Point mutations in a minibinder against the 16S rRNA processing protein RimM

The target was RimM from Lactobacillales, possibly a single domain of it: MEVYEGDNLIGTIKEILQPGANDVWVVKRKGKRDLLLPYIPPVVLNVDIPNKRVDVEILEGLDDED

The starting design was a 92-residue minibinder: RRRPRPLSDENIDNLGTSIWAIVYASRHSSLARIRRRLRRLARRYGVDDALFAVVLDAAEDQLRIFLAPEPPPRGGMARRIADRIRRFLRRR

Co-folded model of the target and the binder:
Amino acid sequence: MEVYEGDNLIGTIKEILQPGANDVWVVKRKGKRDLLLPYIPPVVLNVDIPNKRVDVEILEGLDDED
Amino acid sequence: RRRPRPLSDENIDNLGTSIWAIVYASRHSSLARIRRRLRRLARRYGVDDALFAVVLDAAEDQLRIFLAPEPPPRGGMARRIADRIRRFLRRR
């Protein structure tokens, strides 16, 4: 399952953490630290299972590479 | 530039999970970096200075849990953060 922000391939889902409330997706990225995304509507915009694609919005603060 | 998200029950839960994720991802970084990331996230939810103090306190407690040698408490870590925010808002 590949993760995109717009046309930008962010990475692939490596692991799912369950801290309660909502799940957190661990996204493996080439050449960058893993990105942790909460599975919540403002972040996960669309899941396209036939195309193995997830569209996300990375809210400010969630990516440590900023 | 977007309007801040309202602090509905759903968005309080969303905020709690996002705080947890930031602290987990940054648990081996500095507190200054964690605070900066939390400030950026907090702007999306219209969090004022008083509530931000609660956010930071919850984040520091969560960081201690991640860095402790014992296993973390069973279940509900992100929910407990959200519940702290919810309790603070009710007392206003």
């Amino acid at each position: 399952m590949e993760v995109y922000e717009g046309d930008n391939l962010i990475g692939t889902i490596k692991e799912i953490l369950q801290p309660g409330a909502n799940d957190v997706w661990v996204v493996k990225r080439k050449g960058k630290r893993d990105l942790l995304l909460p599975y919540i509507p403002p972040v996960v915009l669309n899941v396209d299972i036939p195309n193995k694609r997830v569209d996300v919005e990375i809210l400010e603060g969630l990516d440590d590479e900023d | 530039r977007r309007r801040p998200r309202p602090l509905s029950d759903e968005n309080i839960d969303n905020l709690g999970t996002s705080i947890w994720a930031i602290v987990y991802a940054s648990r081996h970084s500095s507190l200054a970096r964690i605070r900066r990331r939390l400030r950026r996230l907090a702007r999306r939810y219209g969090v004022d200075d008083a509530l931000f103090a609660v956010v930071l306190d919850a984040a520091e407690d969560q960081l201690r849990i991640f860095l402790a040698p014992e296993p973390p408490p069973r279940g509900g870590m992100a929910r407990r953060i959200a519940d702290r925010i919810r309790r603070f808002l009710r007392r206003r």

The site on the target combined hydrophobic strand residues (L17, V24, L36 and P38) with loops, chiefly Q18 to D23, I40 to P42 and the acidic tail from E57 to E65. All structures and outcomes here were predicted by computation, and none was measured in the lab.

In the starting binder, helix 1 laid T17, W20, A21 and Y24 across the target's strands. Helix 2 met the tail through binder R37, R40 and L41, while M77 and A78 in helix 4 made backbone hydrogen bonds to target P19. Each candidate was made from the best design so far, the incumbent, and compared with it.

Consider S18A, in helix 1. Predicted affinity was about the same as the incumbent's. The serine had only grazed target P38, I40 and L62, and the alanine still brushed P38 and L62. The hydroxyl apparently contributed little, and the mutation was not adopted here.

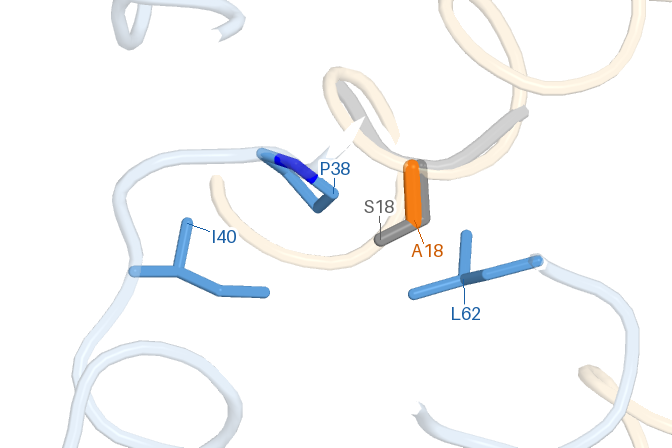
S18A is shown with target P38, I40 and L62, with the old side chain in gray, the new one in orange and target residues in blue. Dashes in these pictures mark polar contacts in a single prediction; the text goes by what most predictions agree on, which may be fewer bonds.

Next came N14I with A21R, both in helix 1, and predicted binding worsened greatly. Binder N14 had rested on target I40, and binder A21 on target V24. The candidate could not be placed reliably, so its new contacts were unknown. A long, charged arginine would plausibly fit badly where a methyl group had met a hydrophobic strand, but neither mutation was tried alone. Both were dropped.

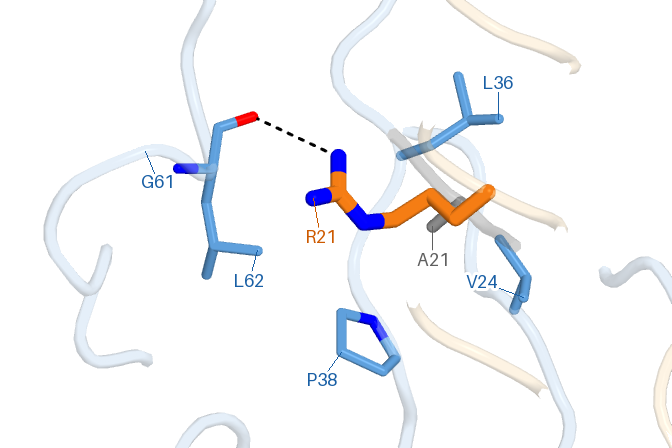
Binder A21R is shown with target V24, L36, P38, G61 and L62.

The complex with the L41E candidate was predicted to be less tight than the incumbent's. In helix 2, the leucine had shared a backbone hydrogen bond with target E60, whereas the glutamate lay against target L59. Binder I22 also lost its contact with target G61, and binder R37 lost its hydrogen bonds to the backbone of target G61 and L62. A negative charge beside the acidic tail may have pushed that segment away. The leucine stayed.

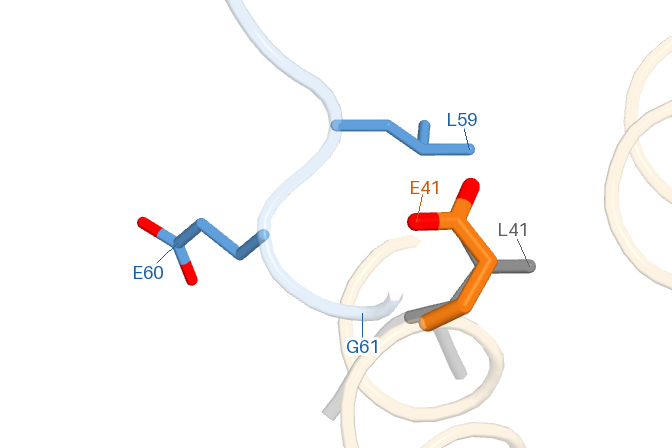
L41E is shown with target L59, E60 and G61.

In the G76A candidate, computed recognition of the target roughly equalled the incumbent's. Glycine and alanine alike only skimmed target P19 and G20 from this binder loop, so the added methyl seemed to have little to do. The backbone bond between binder L41 and target E60 disappeared without evident cost. The incumbent was kept.

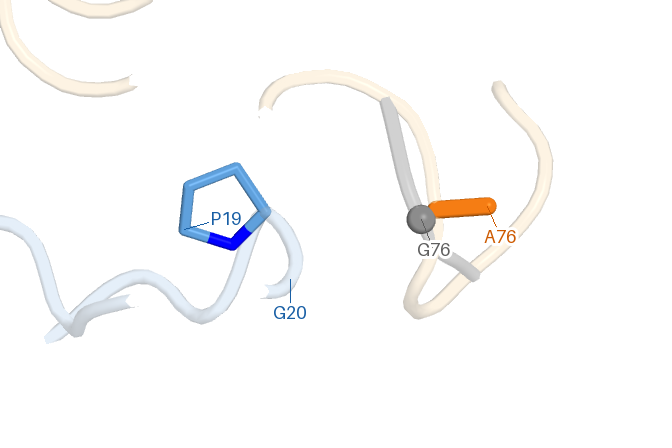
G76A is shown with target P19 and G20.

S8T made little difference to predicted binding. Neither residue at this loop position kept a lasting contact with the target, which probably explained the tolerance. Binder L41 again lost its bond to target E60, suggesting that this bond was dispensable. The serine was retained.

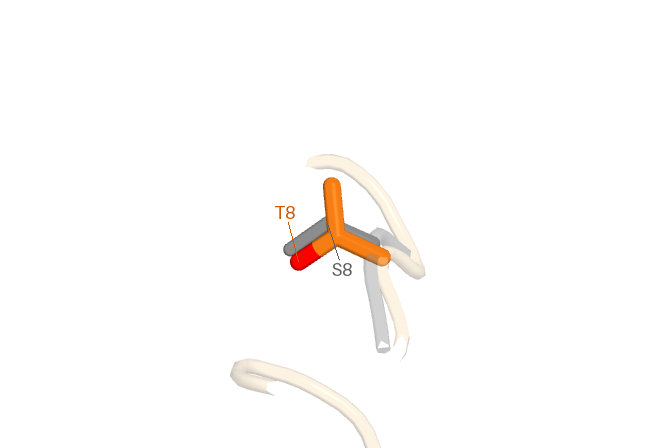
S8T is shown with no target residue near enough to draw.

For G76H, the computed effect on binding was neutral. Where the loop glycine had made only glancing contact, the histidine formed a backbone hydrogen bond with target P19. An extra hydrogen bond need not pay, since both partners give up water to form it. The mutation was left out.

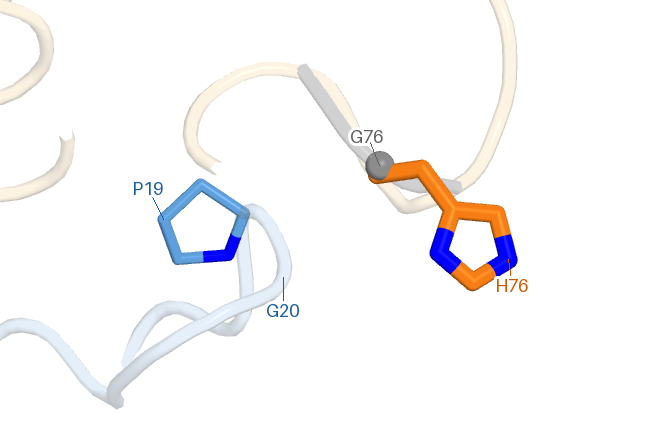
G76H is shown with target P19 and G20.

Take W20Y with I22L, both in helix 1. Predicted affinity fell relative to the incumbent. The tryptophan had covered target L17, P19 and V24, but the smaller tyrosine missed L17. The isoleucine had touched target G61 and L62, while the differently branched leucine kept only G61. New contacts of binder A21 with target L36 and binder R44 with target L59 did not make up the difference. Reduced hydrophobic coverage was a likely cause, though the blame could not be divided, and the pair was discarded.

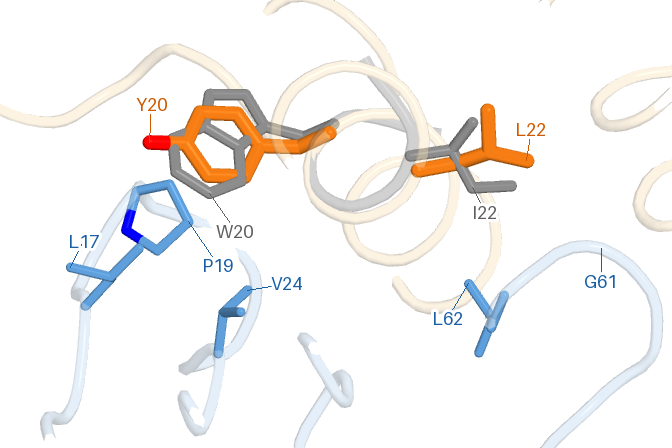
W20Y and I22L are shown with target L17, P19, V24, G61 and L62.

The next mutation was R44Y, in helix 2, and predicted binding improved. The arginine had scarcely reached target L59, whereas the tyrosine settled against it. An aromatic ring presumably gave that leucine a broader nonpolar partner. The gain came although binder L41 lost its bond to target E60 and binder R33 moved near the like-charged target R33. This candidate became the incumbent.

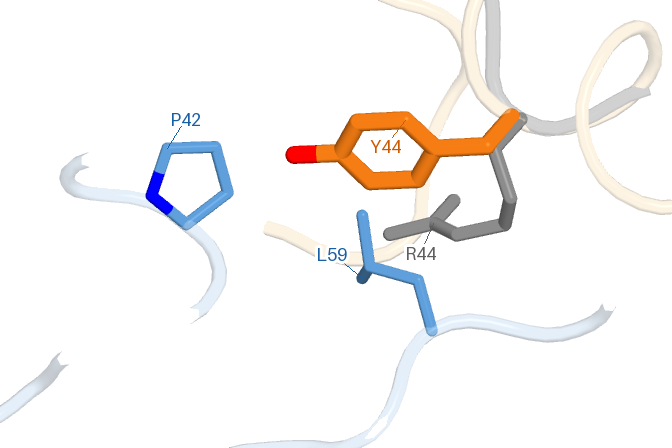
R44Y is shown with target P42 and L59.

The R37D candidate was predicted to bind far less tightly than the new incumbent. From helix 2, the arginine had hydrogen bonded to the backbone of target G61 and L62 and lain against G61 and D64. No trustworthy arrangement emerged with aspartate. Its short side chain could not donate those bonds, and it probably repelled the acidic tail as well. The arginine stayed.

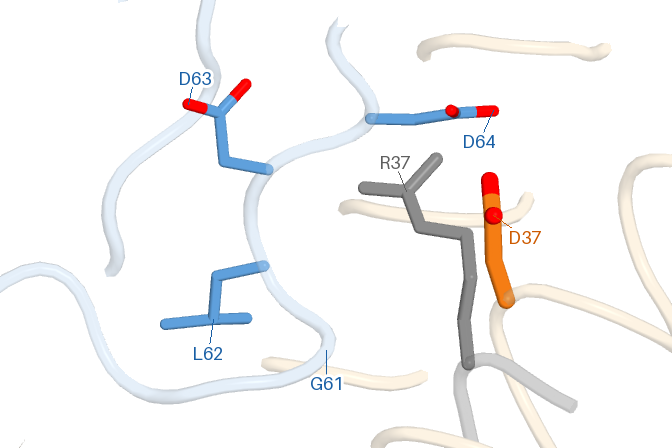
R37D is shown with target G61, L62, D63 and D64.

In the N14D candidate, modelled recognition of the target improved over the incumbent. Both side chains sat on target I40 from helix 1, so the local contacts did not explain the gain. Elsewhere, binder R33 formed a salt bridge with target D64, which may have helped. N14D was carried forward alongside R44Y.

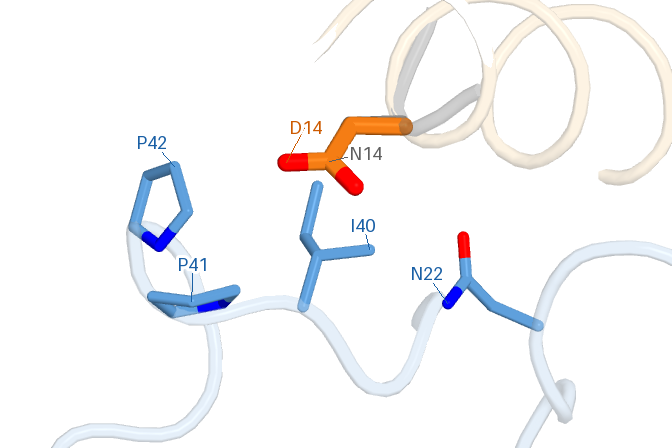
N14D is shown with target N22, I40, P41 and P42.

R2Q left predicted binding much as it was. In the binder's N-terminal loop, the arginine had made a salt bridge and a backbone hydrogen bond to target E57. The glutamine simply lay against target E57 and L59. Binder R5 gained contact with target P42, while binder R33 lost its salt bridge to target D64. These changes may have offset one another, and the incumbent stood.

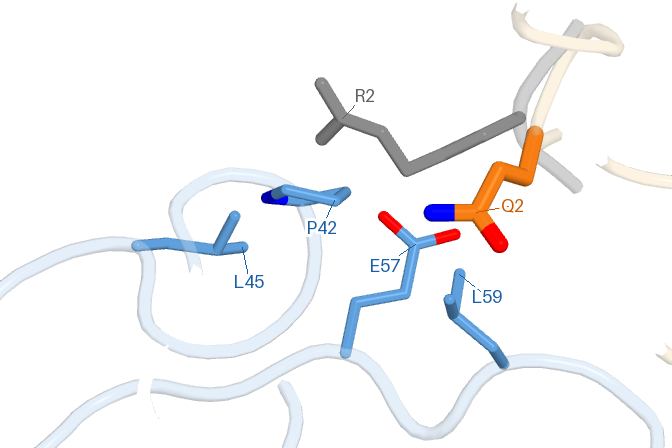
R2Q is shown with target P42, L45, E57 and L59.

For L41K with Y45F, both in helix 2, the computed effect on binding was strongly unfavorable. The leucine had only brushed target E60 and the tyrosine target I40, and the candidate had no dependable placement, so the contacts offered little explanation. Together with L41E, the result hinted that binder position 41 suited a nonpolar residue better than either charge, but losing the tyrosine hydroxyl could also have mattered. Neither mutation was kept.

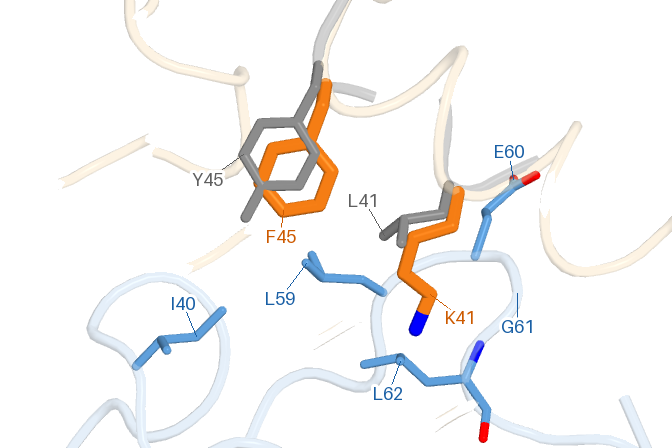
L41K and Y45F are shown with target I40, L59, E60, G61 and L62, with the candidate laid onto the earlier design's pose.

Consider R74V, in the loop before helix 4. Predicted affinity rose above the incumbent's. The arginine had held no persistent contact, but the valine rested on target P19, and binder R5 gained contact with target P42. A compact hydrophobic side chain plausibly suited the proline ring better than a flexible, charged one. R74V joined the incumbent.

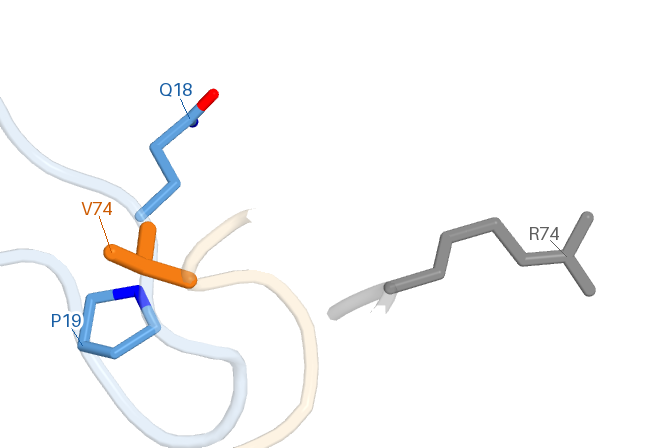
R74V is shown with target Q18 and P19, with the old binder laid onto the new pose.

Then came S18A together with R79P, and predicted binding improved. In helix 1, the alanine again only grazed target P38 and L62. In helix 4, the proline gave up the arginine's hydrogen bond to the backbone of target G20 but stayed against that residue. Binder D14 gained a hydrogen bond to target N22, while binder T17 lost its bond to that residue's backbone.

Since S18A alone had been neutral, the proline was the likelier contributor, perhaps by stiffening the start of its helix. That earlier comparison used a different incumbent, however, so a joint effect remained possible. Both mutations were carried forward.

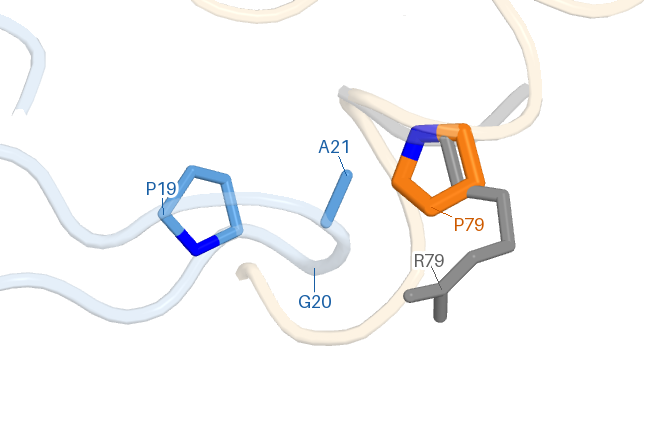
R79P is shown with target P19, G20 and A21.

The complex with the candidate carrying R2I and A78M was predicted to be far weaker than the incumbent's. In the N-terminal loop, the isoleucine lost the arginine's contact with target E57. In helix 4, the methionine kept the backbone bond to target P19 but no longer nestled against it as the alanine had, and binder P79 came away from target G20. Crowding at this loop was plausible, but so was a cost from releasing the N-terminus. The pair was rejected.

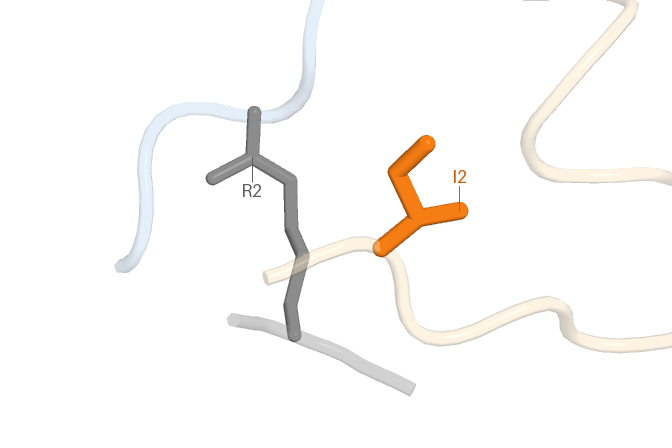
R2I is shown with the old binder laid onto the new pose and no target residue near enough to draw.

In the A25G candidate, predicted recognition of the target was about equal to the incumbent's. The helix 1 alanine had sat against target L36, which the glycine hardly reached. That small contact apparently mattered little, and the alanine was retained.

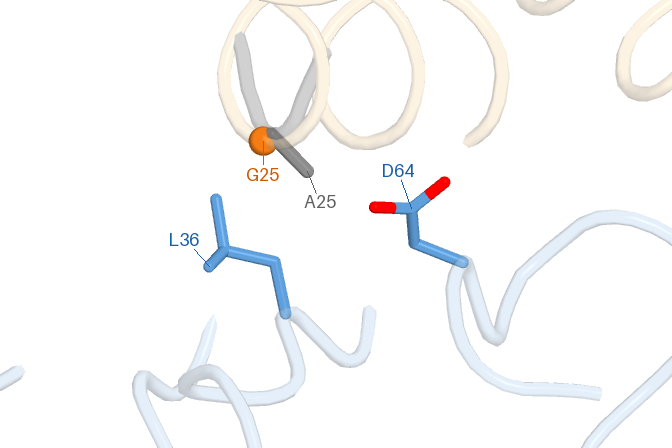
A25G is shown with target L36 and D64.

The best design overall carried N14D, S18A, R44Y, R74V and R79P. It had a confidently modelled interface and was predicted to bind far better than the start.

Its sequence was: RRRPRPLSDENIDDLGTAIWAIVYASRHSSLARIRRRLRRLARYYGVDDALFAVVLDAAEDQLRIFLAPEPPPVGGMAPRIADRIRRFLRRR

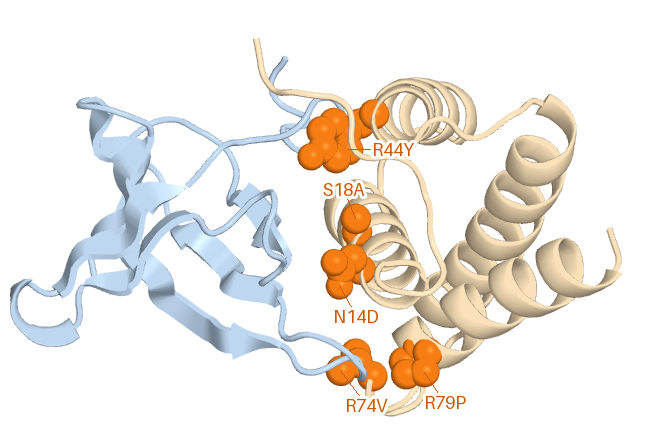
The whole final complex is shown with the target in pale blue, the binder in pale orange and the side chains that differ from the start as orange spheres.

Against this target, the predictions favored a largely hydrophobic helix 1 face over the strands, with large aromatics at binder W20 and Y24, a small A21, and I22 reaching the tail. Beside these, the short polar side chains of binder D14 and T17 hydrogen bonded to target N22. Along the acidic tail, they favored a long, positive R37, a nonpolar L41 and an aromatic Y44 on the binder, with the tyrosine covering target P42 and L59. Around target P19 and G20, they favored compact nonpolar residues at binder V74, A78 and P79, supported by backbone hydrogen bonds from binder positions 76 to 78.

The clearest things to avoid were acidic residues at binder positions 37 and 41. The predictions also disfavored N14I with A21R, W20Y with I22L, L41K with Y45F, and R2I with A78M, though each of those warnings applied to the pair as a whole.